Client: How does a nanobody grip a surface made mostly of strands, where oily side chains lie among charges and polar backbone groups? My target is a Tat pathway signal sequence domain protein from Roseibium.

Target: MFLLLMSCLTAEAQDGRPADRFDLQLNRLSPSGQGCLMTFVVRNGLPARLEKSAFEMVIFNGEGLVERMTVFDFGALPAGKTVVRQFEMQNMACEGIGRILVNGAKACTGEGIAPDTCIDALTAESRAEVPFGS

Starting nanobody: EVQLVESGGGLVQPGGSLRLSCAASDYDISNDPVGWYRQAPGKGREFVAAISSDGRTLYADSVKGRFTISRDNSKNTVYLQMNSLRAEDTAVYYCAADGVGGPQYEYWGQGTQVTVSS

This is the structural model for those sequences.
């Protein structure tokens, strides 16, 4: 019983946030003309700078059908840094988006960073009305 | 200038086969997701199939088991093999590739007509 708690099974950074995670939050969907402006809050909790970070996303409509598969490029991310990235979905209104799925990493590079590190460390969450996950 | 060109459409009988091609110029699509979409008369454009940047495939339920998406990176081309064609598959077929950094830069072809009729 105590053995199952021995690790405190997660490593934590000095400020109490989980260490060695890549945090991706869908923060807001905002109408933008005929399209939808998507706001992400991104934290690189990995121990190294990412030179490239990009994820392939599947966008589902309100009926649960696949509408698009596309890449969101979050760019270079210093270790420990939280940034905001925005992407405009052209020709798809925010109300037409039913769900967003992280389908895999398109790019994940940095010193000591294996290609699968970003997807393996990913925590995805939504603060918008649209579900977002892997 | 980036261009996607669909080809391989035509008239075919029910139960027949066609292979569509999506050839890219002035852009290397070898590691990008590519999708096939179709639009029948009087209907909205619908998803058909996609191939991910790492080669995984996804199909609409209506075509699963009949259609196969593939890519040949040496030719900068994505294919849609369409078998066991039905009248309901009649549409203009479009390919789309993700271009630069996000959905705002997606590239589309002009389409190729597929007509399934006896």

Consultant: It has to cover the oily parts without leaving buried polar groups unpaired. Every binding verdict here rests on computed structures and their evaluation, not on experiment. Numbering runs sequentially along each chain, with no antibody scheme.

At the start, the binder's P33, A50, S52 and L58 gather around target M69, while CDR3 reaches target F72, F87 and M89. Binder D32 and E106 form salt bridges with target K106 and R68, respectively. Each design is compared with the parent sequence, meaning the best so far.

Client: What about S52->I with D98->F? In CDR2, S52 rests against target M69. In CDR3, D98 hydrogen-bonds to target T70 and the V71 backbone.

Consultant: Predicted affinity falls sharply, and no reliable binding arrangement emerges. Phenylalanine cannot reproduce aspartate's side-chain hydrogen bonds, though either substitution could be responsible. The parent sequence stays.

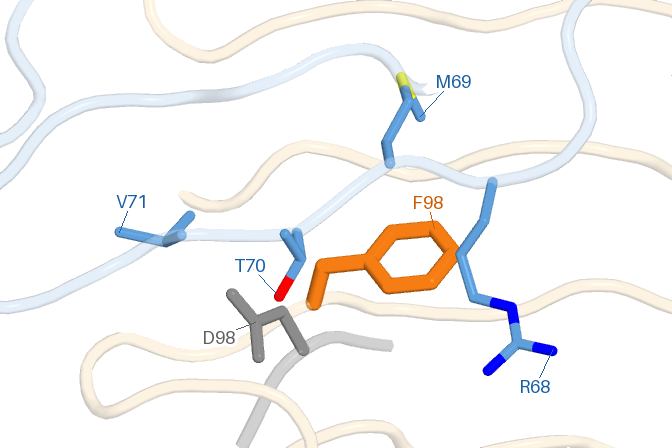
D98->F beside target R68, M69, T70 and V71, with the old side chain gray, the new one orange and target residues blue. The close-ups each come from a single predicted structure, whose polar contacts are dashed; the discussion ignores those that don't recur across predictions.

Client: And P33->V, A50->P and I51->P? P33 in CDR1 lies against target M69, T70 and V71. In CDR2, A50 contacts that methionine and I51 grazes it.

Consultant: The modelled interface deteriorates badly, leaving the binder's placement uncertain. Consecutive prolines may distort the strand leading into CDR2, but their effect cannot be separated from the valine's. None is kept.

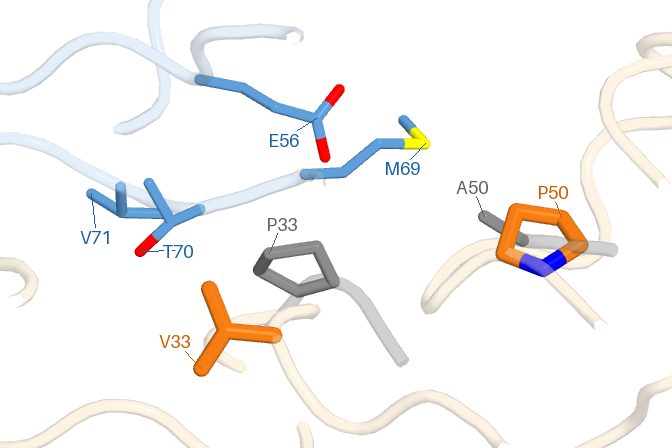
P33->V and A50->P near target E56, M69, T70 and V71.

Client: Q104 in CDR3 sits against target E88, and its backbone hydrogen-bonds to E88 and Q90. What does Q104->P do?

Consultant: It is expected to hurt and is dropped. The new contacts are uncertain, but proline lacks a backbone NH, so it probably disrupts pairing with the target strand.

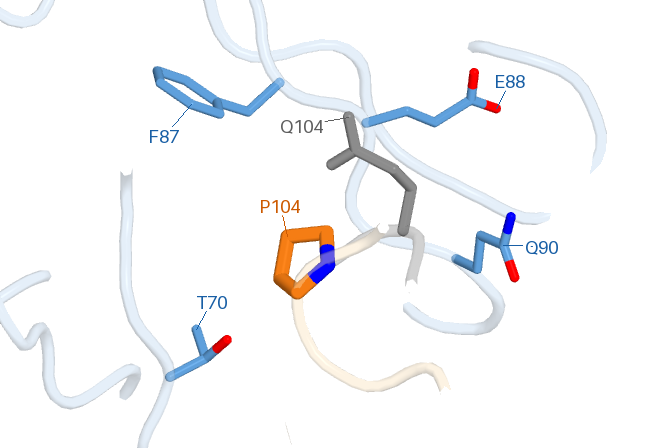
Q104->P laid onto the parent's pose, with target T70, F87, E88 and Q90.

Client: N31 in CDR1 hydrogen-bonds through its backbone to target K106. How does N31->E fare?

Consultant: Predicted affinity is essentially unchanged, so N31 stays. The glutamate only brushes the lysine, suggesting that a nearby opposite charge adds little without a well-placed salt bridge.

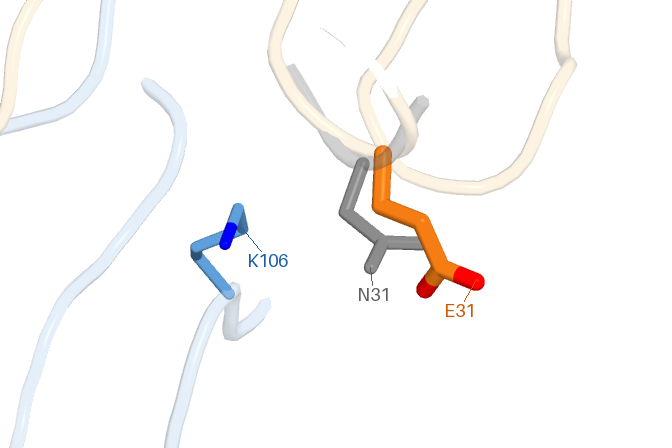
N31->E beside target K106.

Client: What about L58->V in CDR2, where leucine contacts target V66 and M69?

Consultant: The modelled interface improves, and V58 joins the parent sequence. Valine keeps the contact with target V66 but loses M69, while binder S53 stops leaning on target K106. These contacts do not explain the gain.

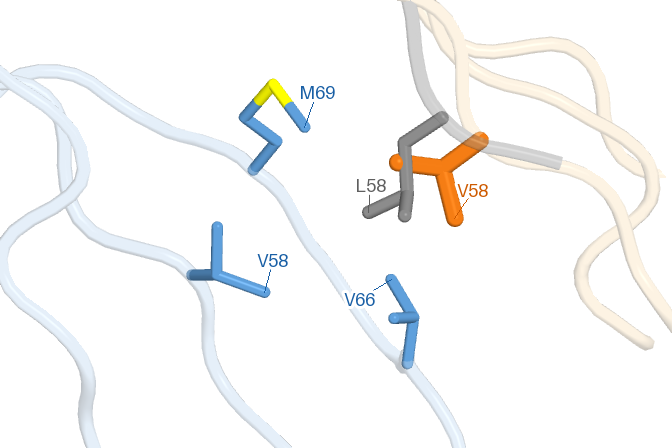
Binder L58->V with the target's own V58, V66 and M69.

Client: E106 in CDR3 lies against target R68 and forms a salt bridge with it. What happens with E106->N?

Consultant: Predicted affinity rises greatly, and the substitution is carried forward. N106 meets target Q90 and hydrogen-bonds to N91. Binder P103 gains a backbone bond with target Q90, and binder V58 reaches target M69. The shorter, neutral amide can both donate and accept hydrogen bonds, which probably suits this polar target loop.

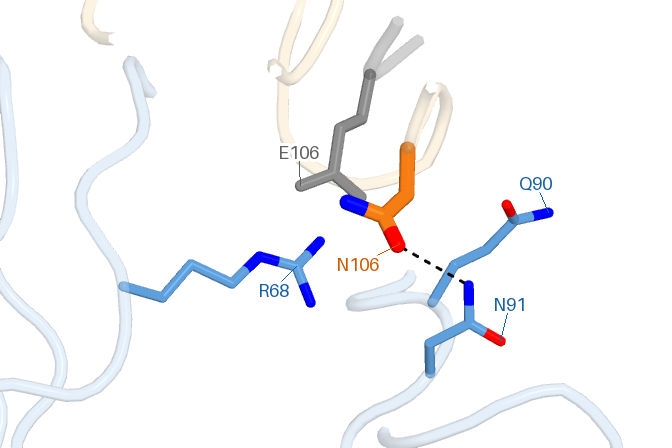
E106->N with target R68, Q90 and N91.

Client: Suppose we combine S52->N, D98->G and P103->W. Binder S52 now skims target E56, M69 and N103, and binder D98 bonds to target R68 and T70. In CDR3, P103 covers target F72, F87 and M89, its backbone bonding to R68 and Q90.

Consultant: The combination is expected to hurt severely and is discarded. No dependable complex is predicted. Glycine removes the carboxylate and tryptophan may crowd the hydrophobic patch, but no single cause is isolated.

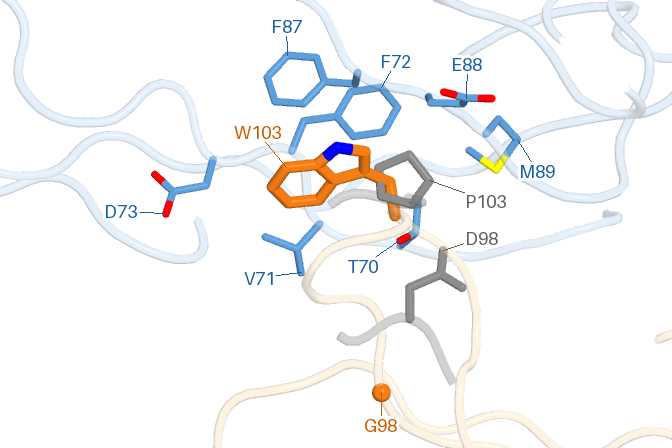
P103->W and D98->G with target T70, V71, F72, D73, F87, E88 and M89.

Client: What about P103->R, Q104->I and Y105->K in CDR3? P103 covers that patch, Q104 pairs with the backbone of target E88, and Y105 has no lasting target contact.

Consultant: Predicted affinity rises, and all three enter the parent sequence. I104 takes over target F72, F87 and M89, and pairs with the backbone of E88 and Q90. Binder R103 forms a salt bridge with target E88, while binder K105 only grazes Q90. Binder G102 also gains a backbone bond to E88. The loop seems to redistribute its jobs, combining hydrophobic cover, strand pairing and charge pairing, so the credit belongs to the set.

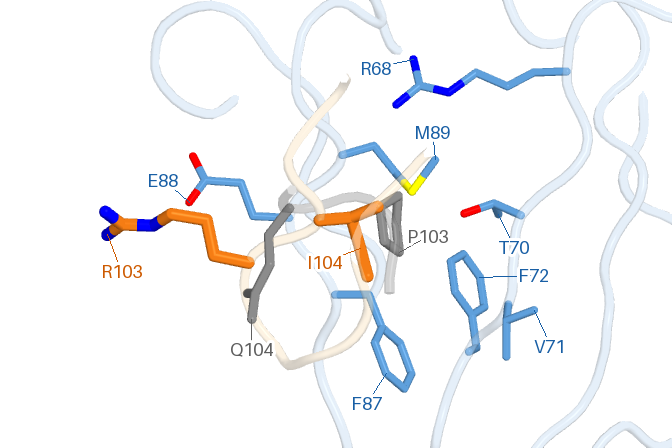
Q104->I and P103->R with target R68, T70, V71, F72, F87, E88 and M89.

Client: Binder D98 has a salt bridge to target R68 and a hydrogen bond to T70. How does D98->T do on its own?

Consultant: The modelled interface deteriorates greatly, so D98 stays. Threonine finds no stable contact, and the binder shifts. Its Y37, R56 and G102 lose their bonds to the backbone of target E67, N103 and E88, respectively. The aspartate's charge and reach probably anchor the wider interface, which also fits the designs containing phenylalanine or glycine here.

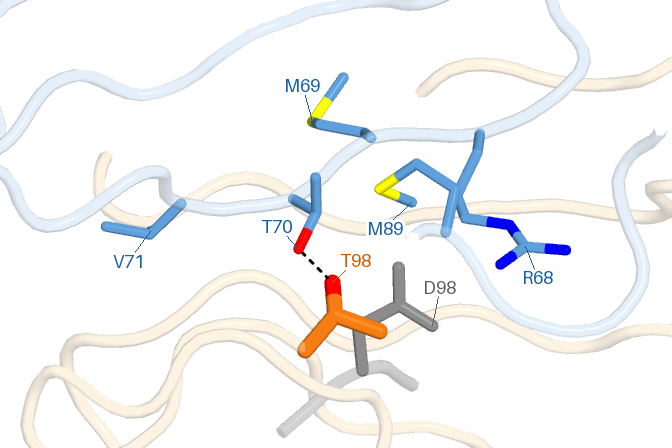
D98->T with target R68, M69, T70, V71 and M89.

Client: G101 in CDR3 makes only glancing contact with target F87. What about G101->A?

Consultant: Predicted affinity falls steeply, with no trustworthy placement, and glycine is retained. So faint a contact cannot explain this. The loop may need a backbone turn that glycine makes easily, or lack room for a methyl group.

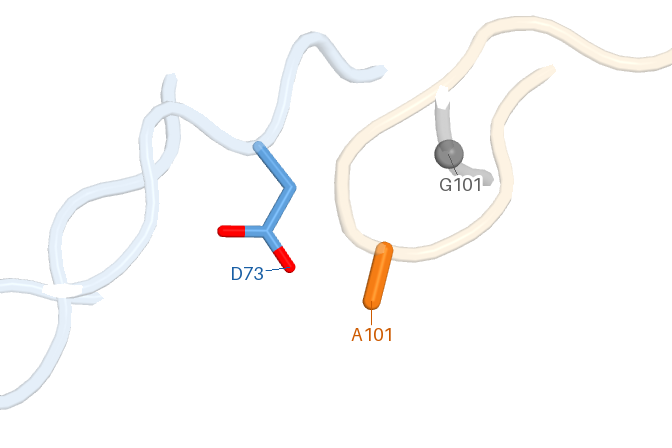
G101->A laid onto the parent's pose, with target D73.

Client: And I51->P with I104->F? Binder I51 brushes target M69, while I104 covers the hydrophobic patch and pairs with the target backbone.

Consultant: Together they are expected to hurt greatly, and neither is kept. The binding geometry is unresolved. Phenylalanine may be too bulky, or proline may disturb the CDR2 strand, as suspected in the earlier design containing I51->P.

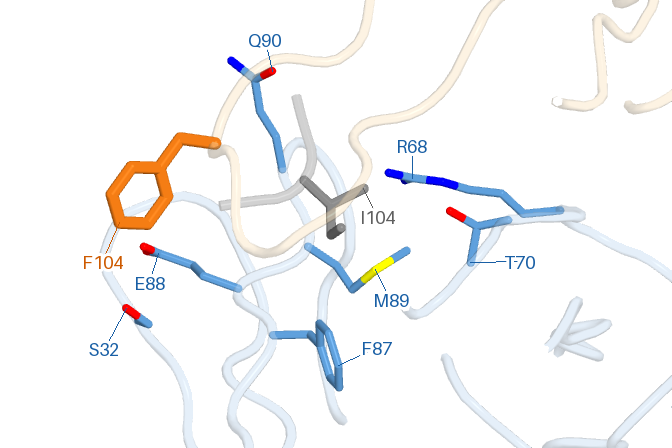
I104->F laid onto the parent's pose, with target S32, R68, T70, F87, E88, M89 and Q90.

Client: What about I104->P alone? The isoleucine contacts target F72, F87 and M89, with backbone bonds to E88 and Q90.

Consultant: Predicted affinity falls a long way, so I104 remains. Proline still covers the patch, but those backbone bonds disappear, as do the links from binder G102 and R103 to target E88. As with Q104->P, the missing NH is a likely cause. Hydrophobic contact alone appears insufficient here.

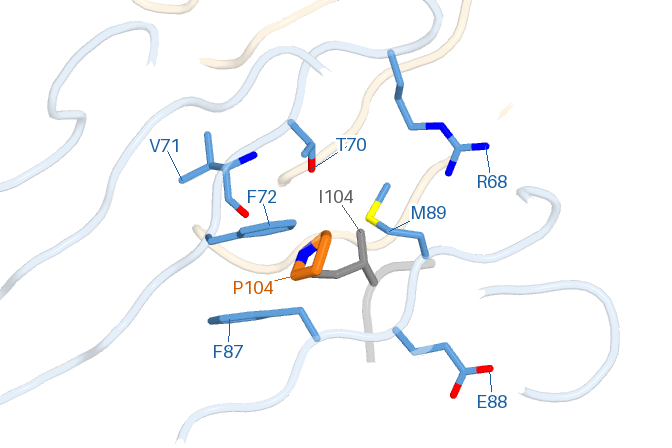
I104->P with target R68, T70, V71, F72, F87, E88 and M89.

Client: How about S53->I with G102->P? S53 in CDR2 hydrogen-bonds to target E56 through side chain and backbone, and touches target K106. G102 in CDR3 pairs with the backbone of target E88.

Consultant: The modelled interface improves, and both are carried forward. I53 keeps the backbone bond and nestles against target E56 and K106, whose carbon stems can suit a nonpolar neighbour. P102 keeps the E88 bond, presumably through its carbonyl, and may stiffen the loop. Binder N31 regains a bond to target K106 that was lost with the substitutions at 103 to 105, and binder V100 replaces P33 against target V71. Either substitution could supply the benefit.

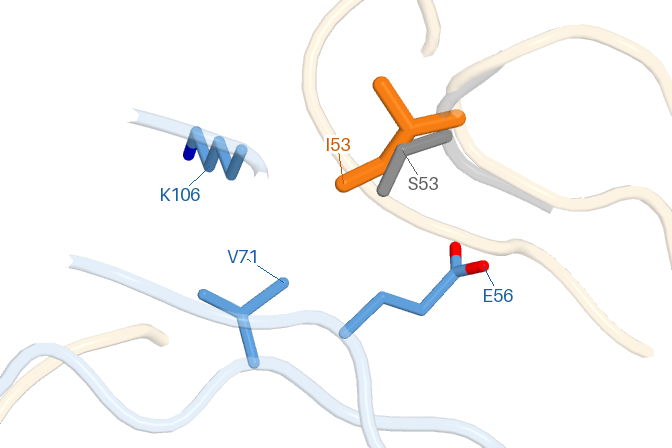
S53->I with target E56, V71 and K106.

Client: P33 in CDR1 now rests against target E56, M69 and T70. What does P33->M do?

Consultant: It is expected to hurt, and proline stays. Methionine touches the same residues, binder F47 gains contact with target M69, and binder R56 forms a salt bridge with target E56. However, binder I53 loses its backbone bond to E56, and binder V58 leaves target V66. Compact proline may let its neighbours seat better.

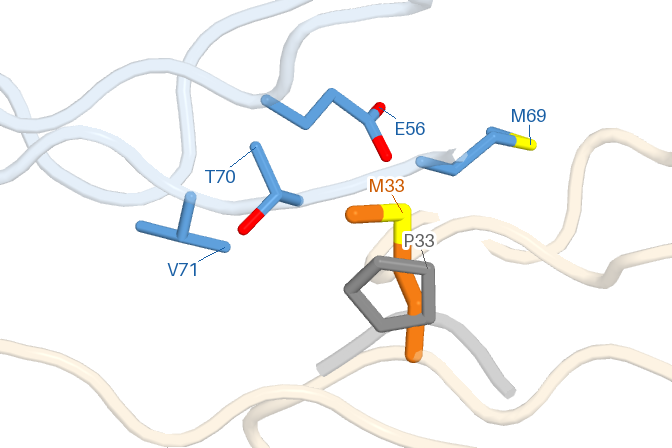
P33->M with target E56, M69, T70 and V71.

Client: Binder N106 contacts target R68, Q90 and N91, bonding to Q90 through its backbone and to N91 through its side chain. What about N106->V?

Consultant: The modelled interface deteriorates sharply, and valine is rejected. It retains only the R68 contact. Binder P33 regains target V71, but binder N31 loses its bond to target K106. Like the original glutamate, valine has no side-chain donor, which may explain why asparagine suits this loop better than either.

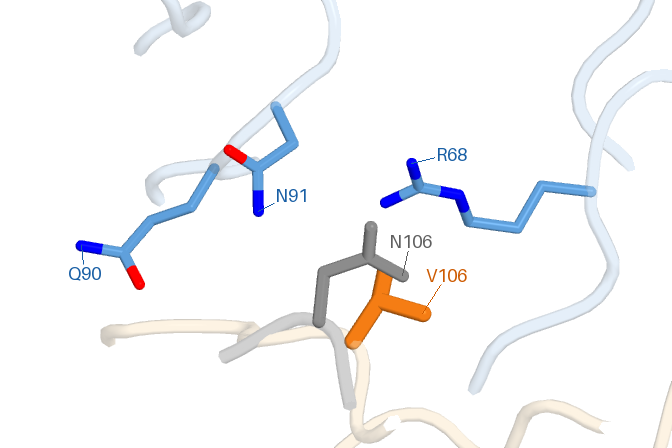
N106->V with target R68, Q90 and N91.

Client: Which design comes out best overall?

Consultant: The one carrying S53->I, L58->V, G102->P, P103->R, Q104->I, Y105->K and E106->N. Its predicted affinity is far above the start's, and its interface is modelled with confidence.

Final nanobody: EVQLVESGGGLVQPGGSLRLSCAASDYDISNDPVGWYRQAPGKGREFVAAISIDGRTVYADSVKGRFTISRDNSKNTVYLQMNSLRAEDTAVYYCAADGVGPRIKNYWGQGTQVTVSS

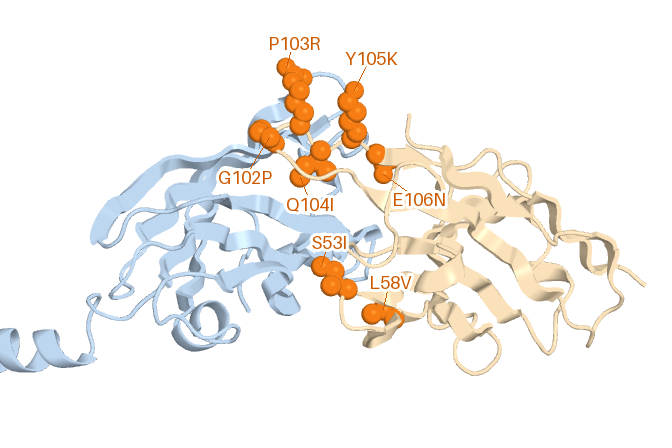
The whole final complex, with the target pale blue, the binder pale orange and side chains that differ from the start as orange spheres.

Client: So what does this target want from a binder?

Consultant: The predictions favor a CDR3 that pairs with the target backbone at E88 and Q90 while covering F72, F87 and M89. Isoleucine at binder position 104 does both. Around it, they favor aspartate at 98 for target R68 and T70, glycine at 101, and asparagine at 106 for target Q90 and N91.

Elsewhere, they favor compact nonpolar residues at binder positions 33, 50 and 58 around target M69, and accommodate isoleucine at 53. Binder D32, Y37, F47 and R56 add supporting contacts, though no substitution tests them.

The predictions argue against proline at 104, where the backbone appears to donate a hydrogen bond, although proline fits at 102. They also discourage removing the charge at 98 or the amide at 106, or adding bulk at 33 or 101. Prolines at 50 and 51 and aromatics at 103 and 104 are suspect too, but appear only alongside other substitutions.